# Mutations at the interface of a minibinder and a PaaI family thioesterase

The target is a PaaI family thioesterase from Streptomyces sp. AJS327.

Target sequence: MPFAQLLGLVTERLSAETVTARLDWDARLCTSGGTLHGGTLMSLADCVGAACAFLNLPAGAGTATVESKTNLMRAVRGGAVRATAQPVHVGRSFIVVQTDIHELPPSGADQGGGRLVARTTQTQAVLSPGS

Starting minibinder: DELDERAEWAQLEAFGELAQGLFDRAVAEGLLKPDYSEENIRRFLSGVDDPRAREILRRFFDYMRRKAQ

Computed backbone of the complex, before any changes:
Amino acid sequence: MPFAQLLGLVTERLSAETVTARLDWDARLCTSGGTLHGGTLMSLADCVGAACAFLNLPAGAGTATVESKTNLMRAVRGGAVRATAQPVHVGRSFIVVQTDIHELPPSGADQGGGRLVARTTQTQAVLSPGS
Amino acid sequence: DELDERAEWAQLEAFGELAQGLFDRAVAEGLLKPDYSEENIRRFLSGVDDPRAREILRRFFDYMRRKAQ
């Protein structure tokens, strides 16, 4: 079963400069205390960040995650979040992506987003085709 | 060729899942039919404003159409 589908993430934008997706709060994705599991947020960032890195690869290259670090700053007890991934370094051998996860405000996307709840920095290796 | 493409896209599973999700959202919103016909894929791609993303998505959904045959 595809992992992004298991999480229930909804893709909003795919581009080399930014990749965004949202995730609704769901009890199946929570701690016993009703907050989104830290692993849920880390997994959301990993998916979105890897897609962003992929869109910055040379033709025919692959990618694999070398390192990923997430700071979990606020609990999420309902509503939804948006992950926004952007490249911060695009090199020959490595691409570094930062993904910020914000709460979505009830009134909509135009309020500049809600509070920052998590931030991931991940390093993606650039893998030569067929080697 | 087809084996190489399958292996390539399998290694990039996160991208493929997000790409499929973007397509499925447009279907759920009534903007697209739930198939990989050439016309439907073209309509999907017209909504993608980043030329690099559009080309990669074209290759991905062309692969998906061949797999659906």

None of these binders has been made or assayed, and every structure and binding effect described here is a prediction.

## The Phe54 patch and the loop at Ala16

The first candidate carries Glu8Phe in helix 1 of the binder, where the glutamate only grazes the target's Gly60. Relative to the parent, meaning the best design so far, the mutation is computed to be neutral. The new ring rests against the target's Phe54, but this extra aromatic contact brings no evident benefit, and Glu8 stays.

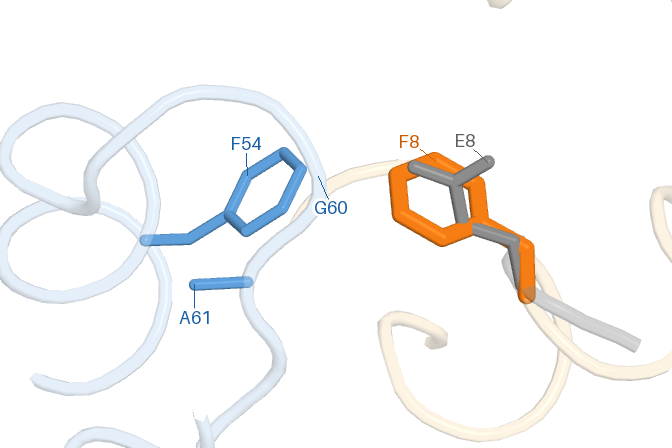
Glu8Phe beside the target's Phe54, Gly60 and Ala61, with the old side chain in gray, the new one in orange and target residues in blue. Each close-up shows one of several predicted models, with close polar atoms joined by dashes; the text counts only contacts that most of the models share.

Leu12Asn alters the loop between the binder's first two helices, where the leucine lies against the target's Phe54. This change is computed to be favorable, and the candidate becomes the parent. Asparagine keeps the Phe54 contact, while the binder's Leu18 gains packing against the target's Thr11. A small polar residue may suit the loop better and help the following helix settle onto the target.

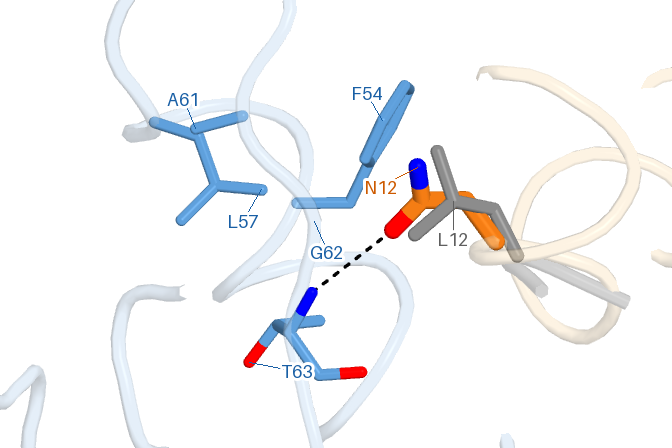
Leu12Asn with the target's Phe54, Leu57, Ala61, Gly62 and Thr63.

In the loop before helix 4, the binder's Asp50 contacts the target's Ser15 and hydrogen-bonds to the backbone of its Ala16. Asp50Arg is computed to be strongly unfavorable and is discarded. The binder no longer has a reliably predicted placement. A short carboxylate is well suited to accepting a hydrogen bond from a backbone amide, a role that the long, positive arginine probably cannot fill.

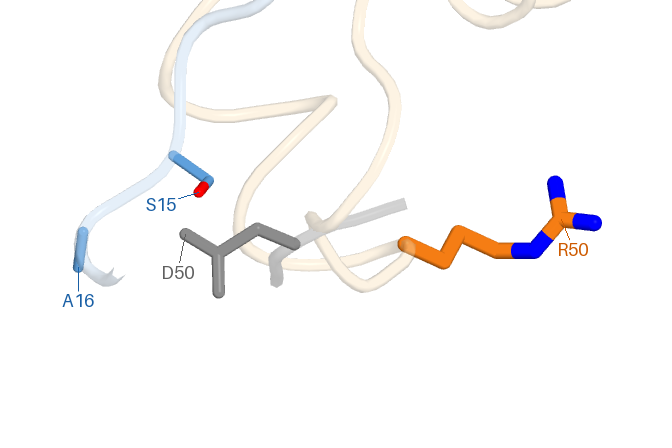
Asp50Arg, overlaid on the parent's pose, near the target's Ser15 and Ala16.

## Contacts from helices 2 and 4

Phe15Ala/Leu18Met/Ala53Val changes both of these binder helices. In helix 2, Phe15 sits against the target's Ala51, Phe54 and Leu55, and Leu18 nestles among its Leu9, Thr11, Leu14 and Val48, with a backbone hydrogen bond to Thr11. In helix 4, Ala53 lightly touches the target's Leu14, Ser15 and Leu55. The combination is computed to be unfavorable, so the parent stands.

Ala15 no longer reaches the target's Leu55, Met18 adds its Val19 to the existing contacts, and Val53 presses on its Ser15. The binder's Asp49 loses a salt bridge to the target's Arg13, and Asp50 leaves Ser15 and Ala16 and comes near the target's like-charged Glu17. Both reduced hydrophobic packing and a disturbed loop could contribute, but no single mutation can be blamed.

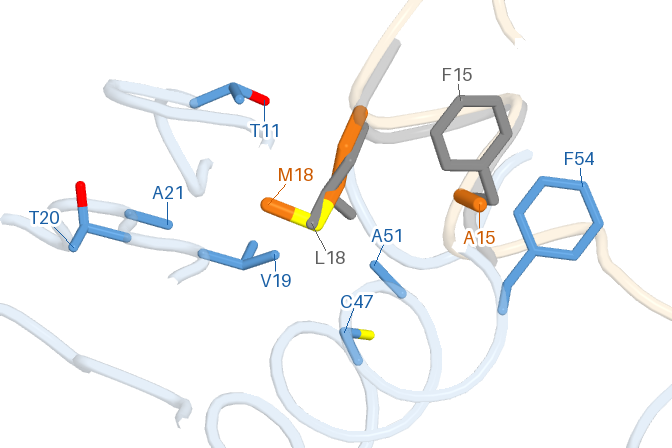
Leu18Met and Phe15Ala among the target's Thr11, Val19, Cys47, Ala51 and Phe54.

The binder's Arg52, in helix 4, hydrogen-bonds to the backbone of the target's Leu55 and Leu57. Reversing its charge with Arg52Glu is computed to be unfavorable, and the arginine is kept. Glutamate merely brushes the target's Ala16 and Leu55. The likely explanation is that backbone carbonyls at the end of this target helix need a donor, which a carboxylate cannot supply.

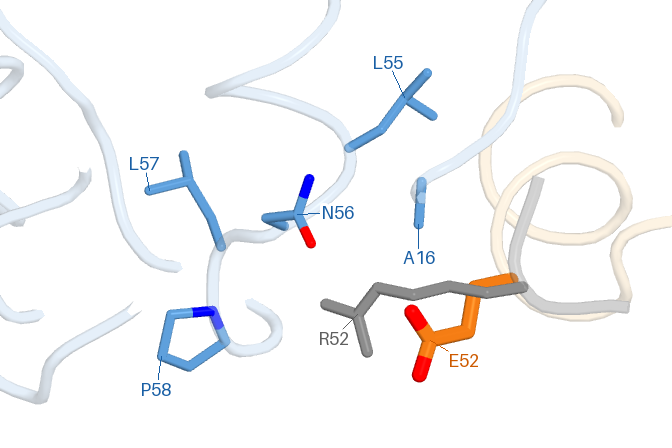
Arg52Glu with the target's Ala16, Leu55, Asn56, Leu57 and Pro58.

Glu17Ser replaces a helix 2 residue that contacts the target's Pro2 and Ala4 and hydrogen-bonds to the backbone of its Phe3 and Ala4. The result is computed to be neutral, leaving the parent unchanged. Serine instead packs against the target's Met1 and bonds to its backbone, so one attachment to the N-terminus appears to substitute for another.

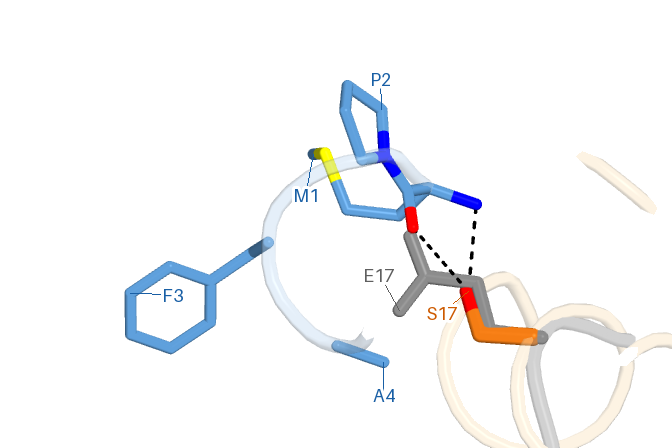
Glu17Ser at the target's Met1, Pro2, Phe3 and Ala4.

The next candidate is Asn12Ser/Glu17Leu/Arg52Glu. The three original residues respectively contact the target's Phe54, its N-terminal segment, and the backbone of its Leu55 and Leu57. Together the mutations are computed to be unfavorable, and none is retained. Ser12 still meets Phe54, and Leu17 lies against the target's Phe3 and Ala4 without hydrogen bonds. Glu52 again loses the backbone bonds, and the salt bridge from the binder's Asp49 to the target's Arg13 disappears. Arg52Glu could account for the decline by itself, so the other two mutations cannot be judged.

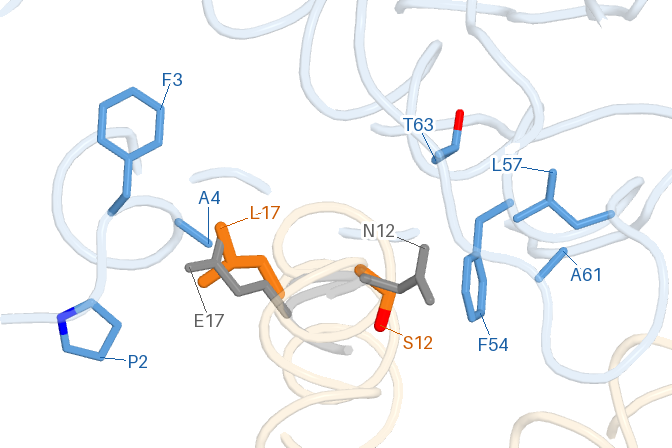
Glu17Leu and Asn12Ser with the target's Pro2, Phe3, Ala4, Phe54, Leu57 and Thr63.

Arg52Asn puts a neutral amide in place of the binder arginine that bonds to the target's Leu55 and Leu57. It is computed to be unfavorable and is not adopted. Asparagine keeps the backbone bond to Leu55 but misses Leu57. Taken with the glutamate result, this suggests that the site rewards a donor with the reach and breadth of arginine.

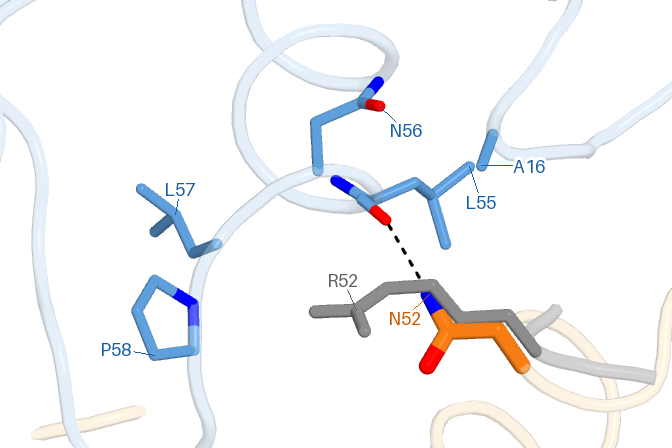
Arg52Asn with the target's Ala16, Leu55, Asn56, Leu57 and Pro58.

## Along helix 2 and the target's strand

Phe15Met/Ala19Ser/Gly21Ala falls entirely within binder helix 2. Phe15 covers the target's Ala51, Phe54 and Leu55, whereas Ala19 and Gly21 only skim its Leu14 and Thr11, respectively. This candidate is computed to be strongly unfavorable and is dropped. No dependable bound structure emerges. Losing the ring, or enlarging small residues close to the target's strand, might be responsible, but these effects cannot be separated.

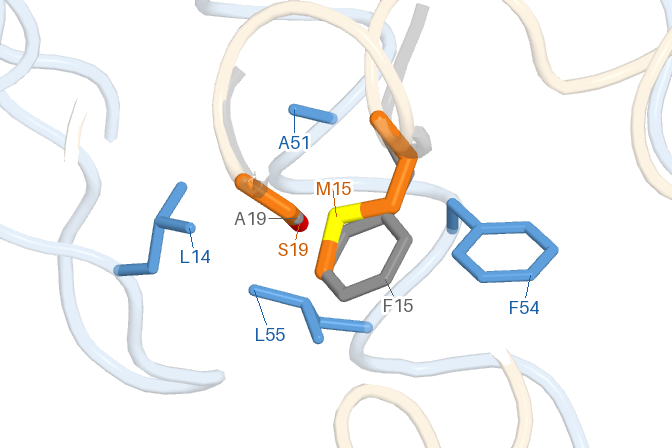
Phe15Met and Ala19Ser near the target's Leu14, Ala51, Phe54 and Leu55.

Glu8Ala/Leu22Phe/Asp50Tyr is more widely spread across the binder. Glu8 has marginal contact with the target's Phe54 and Gly60, Leu22 in helix 2 rests on its Thr11, Glu12 and Leu14, and Asp50 engages its Ser15 and Ala16. The set is computed to be strongly unfavorable, and the parent is kept. The binding geometry becomes uncertain. Removal of Asp50 is a plausible cause, given the arginine result there, although a bulky Phe22 could also crowd the strand.

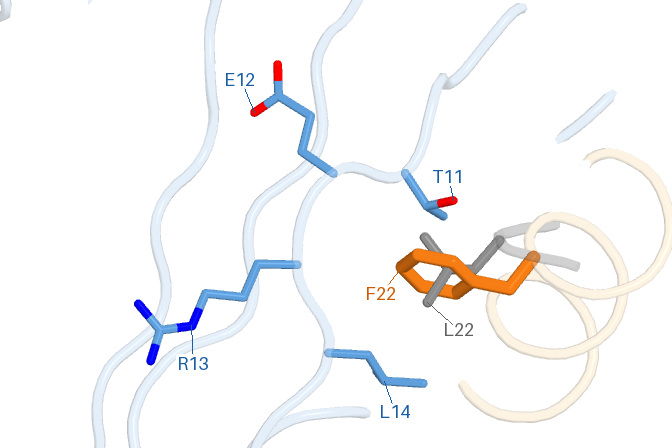
Leu22Phe beside the target's Thr11, Glu12, Arg13 and Leu14.

Phe15Val/Ala19Gln/Ala53Pro replaces the binder's ring on the target's Ala51, Phe54 and Leu55, along with two alanines that lie loosely against the target's Leu14. The outcome is computed to be strongly unfavorable, and nothing is carried forward. With no trustworthy complex to inspect, several causes remain possible: valine offers less packing surface, glutamine needs more room, and proline may distort helix 4.

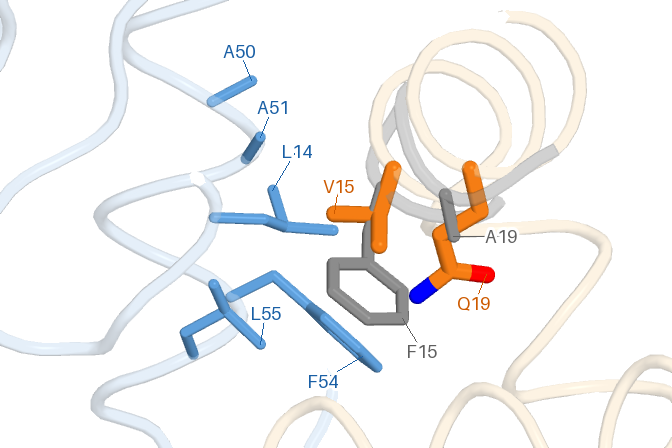
Phe15Val and Ala19Gln with the target's Leu14, Ala50, Ala51, Phe54 and Leu55.

Leu18Phe changes only the binder residue seated among the target's Leu9, Thr11, Leu14 and Val48, whose backbone bonds to Thr11. The mutation is computed to be strongly unfavorable, so leucine remains. The ring reaches further, adding the target's Ala21, Cys47 and Ala51, but the backbone bond is lost. So are the links from the binder's Asp49 and Asp50 to the target's Arg13 and Ala16. The larger side chain probably shifts the binder, gaining local packing at the expense of polar contacts.

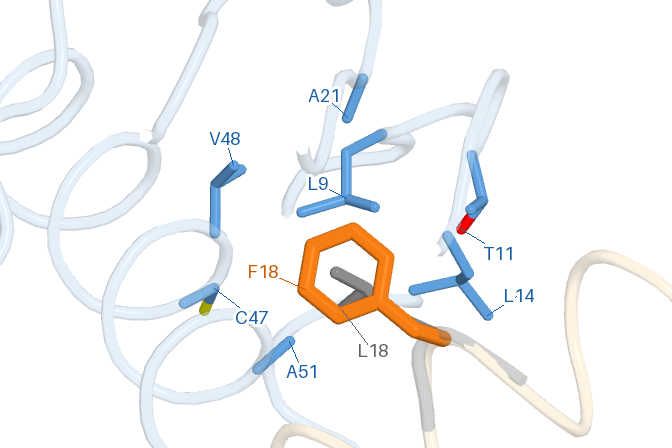
Leu18Phe among the target's Leu9, Thr11, Leu14, Ala21, Cys47, Val48 and Ala51.

In Gly16Ala/Glu17Ser/Asp62Arg, only Glu17 starts with steady target contacts, at Pro2, Phe3 and Ala4. The binder's Gly16 in helix 2 and Asp62 in helix 4 have none. The candidate is computed to be favorable, and all three mutations enter the parent. Ser17 rests on the target's Met1, while Ala16 and Arg62 stay clear of the interface, so the contacts do not explain the gain. Since Glu17Ser alone was neutral, the other mutations or the combination may stabilize the binder itself; alanine, for instance, generally suits a helix better than glycine.

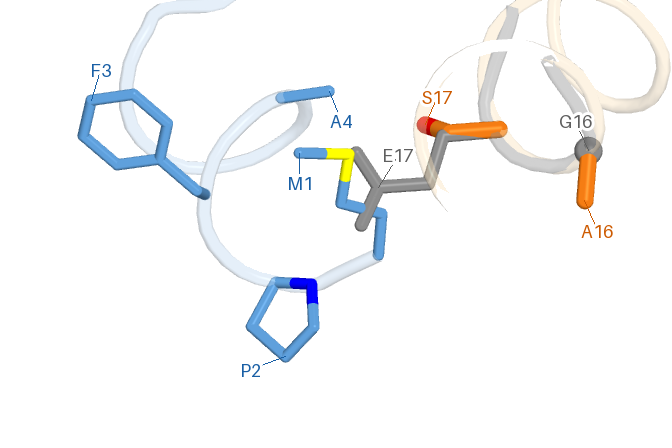
Glu17Ser and Gly16Ala near the target's Met1, Pro2, Phe3 and Ala4.

Ala19Pro lies within binder helix 2, at a residue in slight contact with the target's Leu14. It is computed to be strongly unfavorable and is set aside. The model cannot place this binder with confidence. Proline lacks the amide hydrogen needed for helical bonding and probably bends the segment carrying the binder's Leu18 and Leu22.

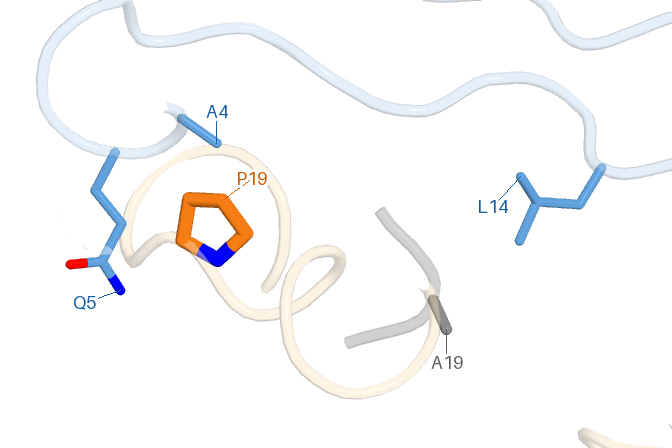
Ala19Pro, overlaid on the parent's pose, with the target's Ala4, Gln5 and Leu14.

## The surroundings of Phe54 and the interface rim

Asn12Leu restores the binder's original loop residue. In the current parent, the asparagine touches the target's Phe54 and also hydrogen-bonds to the backbone of its Thr63. The reversion is computed to be strongly unfavorable, and Asn12 is retained. Leucine preserves the Phe54 contact but cannot form the side-chain hydrogen bond. Both directions of this exchange suggest that hydrophobic packing alone is not enough here.

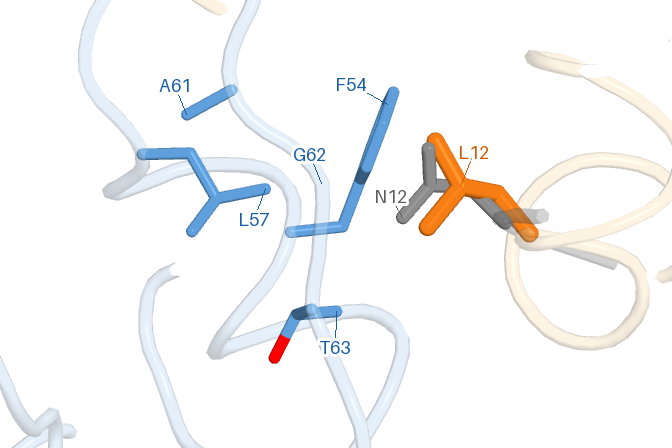
Asn12Leu with the target's Phe54, Leu57, Ala61, Gly62 and Thr63.

Further along helix 2, the binder's Arg25 hydrogen-bonds to the backbone of the target's Thr11. Arg25Lys is computed to be neutral, and the parent keeps arginine. Lysine gives up the bond and lies against the target's Val10, which suggests that the bond is either minor or offset by the new packing.

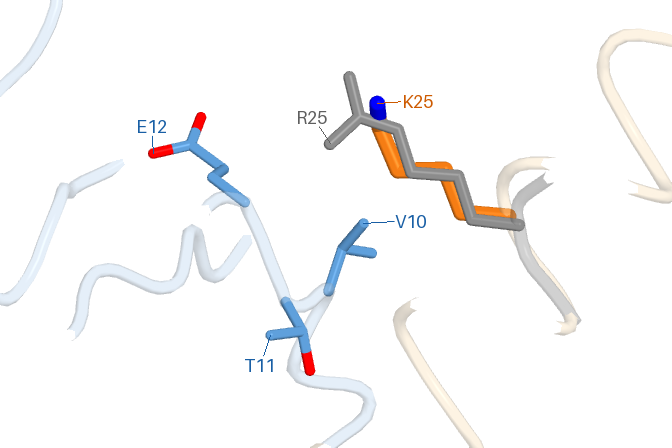
Arg25Lys beside the target's Val10, Thr11 and Glu12.

Ile56Ala shortens a helix 4 side chain that packs against the target's Phe54 and Leu55. This mutation is computed to be favorable and joins the parent. Alanine hardly reaches either residue, but contacts appear elsewhere. The binder's Asn12 bonds to the backbone of the target's Ala61, its Ala14 meets the target's Ala50, and its Ala53 settles against Leu55. The branched isoleucine may have kept the two surfaces from closing fully.

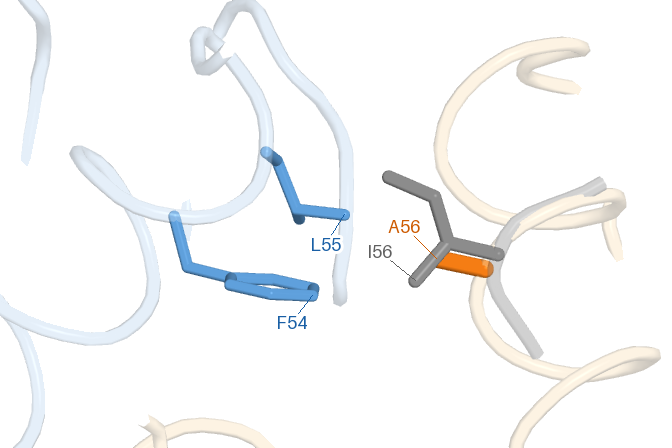
Ile56Ala beside the target's Phe54 and Leu55.

The binder's Gln11, in helix 1, makes only glancing contact with the target's Gly62 and Thr63. Gln11Arg is computed to be neutral and is not taken up. Arginine remains at the fringe, near Thr63, and the neighboring Asn12 loses its bond to the target's Ala61. That particular bond therefore seems dispensable.

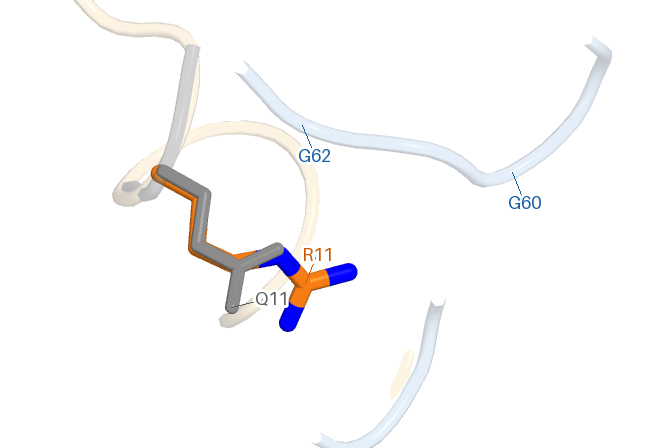
Gln11Arg near the target's Gly60 and Gly62.

Asp1Ser/Arg6Glu/Leu57Ala changes two residues near the binder's N-terminus that make no lasting target contact, and a helix 4 leucine that just reaches the target's Leu14. The combination is computed to be neutral, so the parent stands. None of the new residues engages the target, and the binder's Leu22 loses its packing on Leu14. These peripheral positions appear tolerant, although opposing effects could cancel.

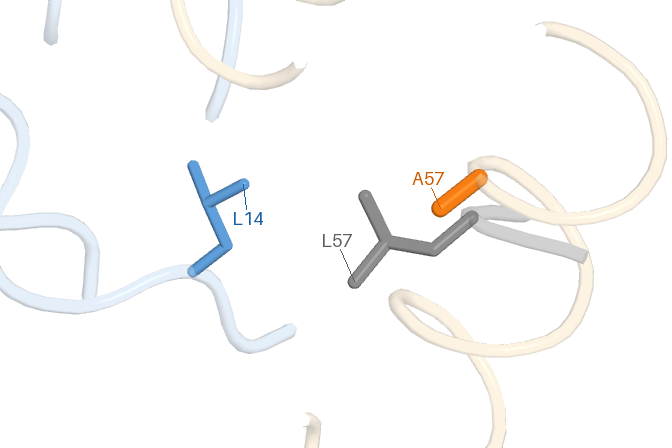
Leu57Ala near the target's Leu14.

## The assembled interface

The best design carries Leu12Asn/Gly16Ala/Glu17Ser/Ile56Ala/Asp62Arg. It is computed to be much more favorable than the starting binder, and its interface is predicted with confidence.

Final sequence: DELDERAEWAQNEAFASLAQGLFDRAVAEGLLKPDYSEENIRRFLSGVDDPRAREALRRFFRYMRRKAQ

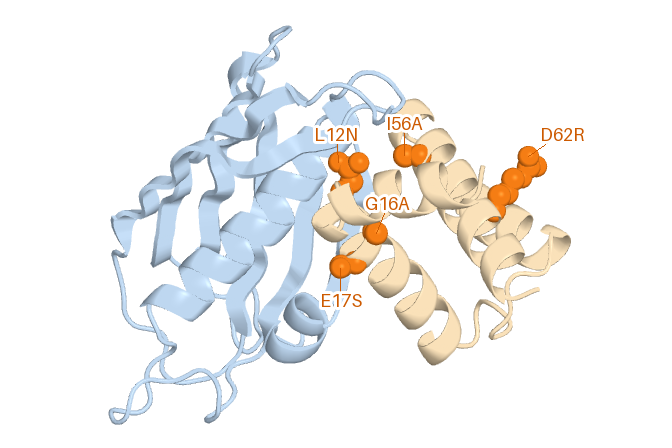
The final complex, with the target in pale blue, the binder in pale orange and side chains that differ from the start as orange spheres.

The predictions favor a hydrophobic center of closely matched size. The binder's Trp9 and Phe15 cover the target's Phe54, with Phe15 extending to Ala51 and Leu55. Leu18 fills the site formed by the target's Leu9, Thr11, Leu14 and Val48, and Leu22 continues along that strand. Leucine is preferred to phenylalanine at position 18. Support for the others is less direct, since Trp9 is never varied and Phe15 and Leu22 are replaced only in combinations. Around this center, alanines at binder positions 14, 53 and 56 appear to allow a close approach, with direct evidence at 56.

The predictions also favor polar side chains matched to the target's exposed backbone: Asn12 for the segment around Thr63, a short acidic Asp50 for Ala16, and a long donor, Arg52, for Leu55 and Leu57. Binder positions 8, 11, 17 and 25 accept the single substitutions tried. The changes to avoid, on this computed evidence, are leucine at 12, an aromatic ring at 18, proline within helix 2, replacement of Asp50 or Arg52, and extra bulk at 56.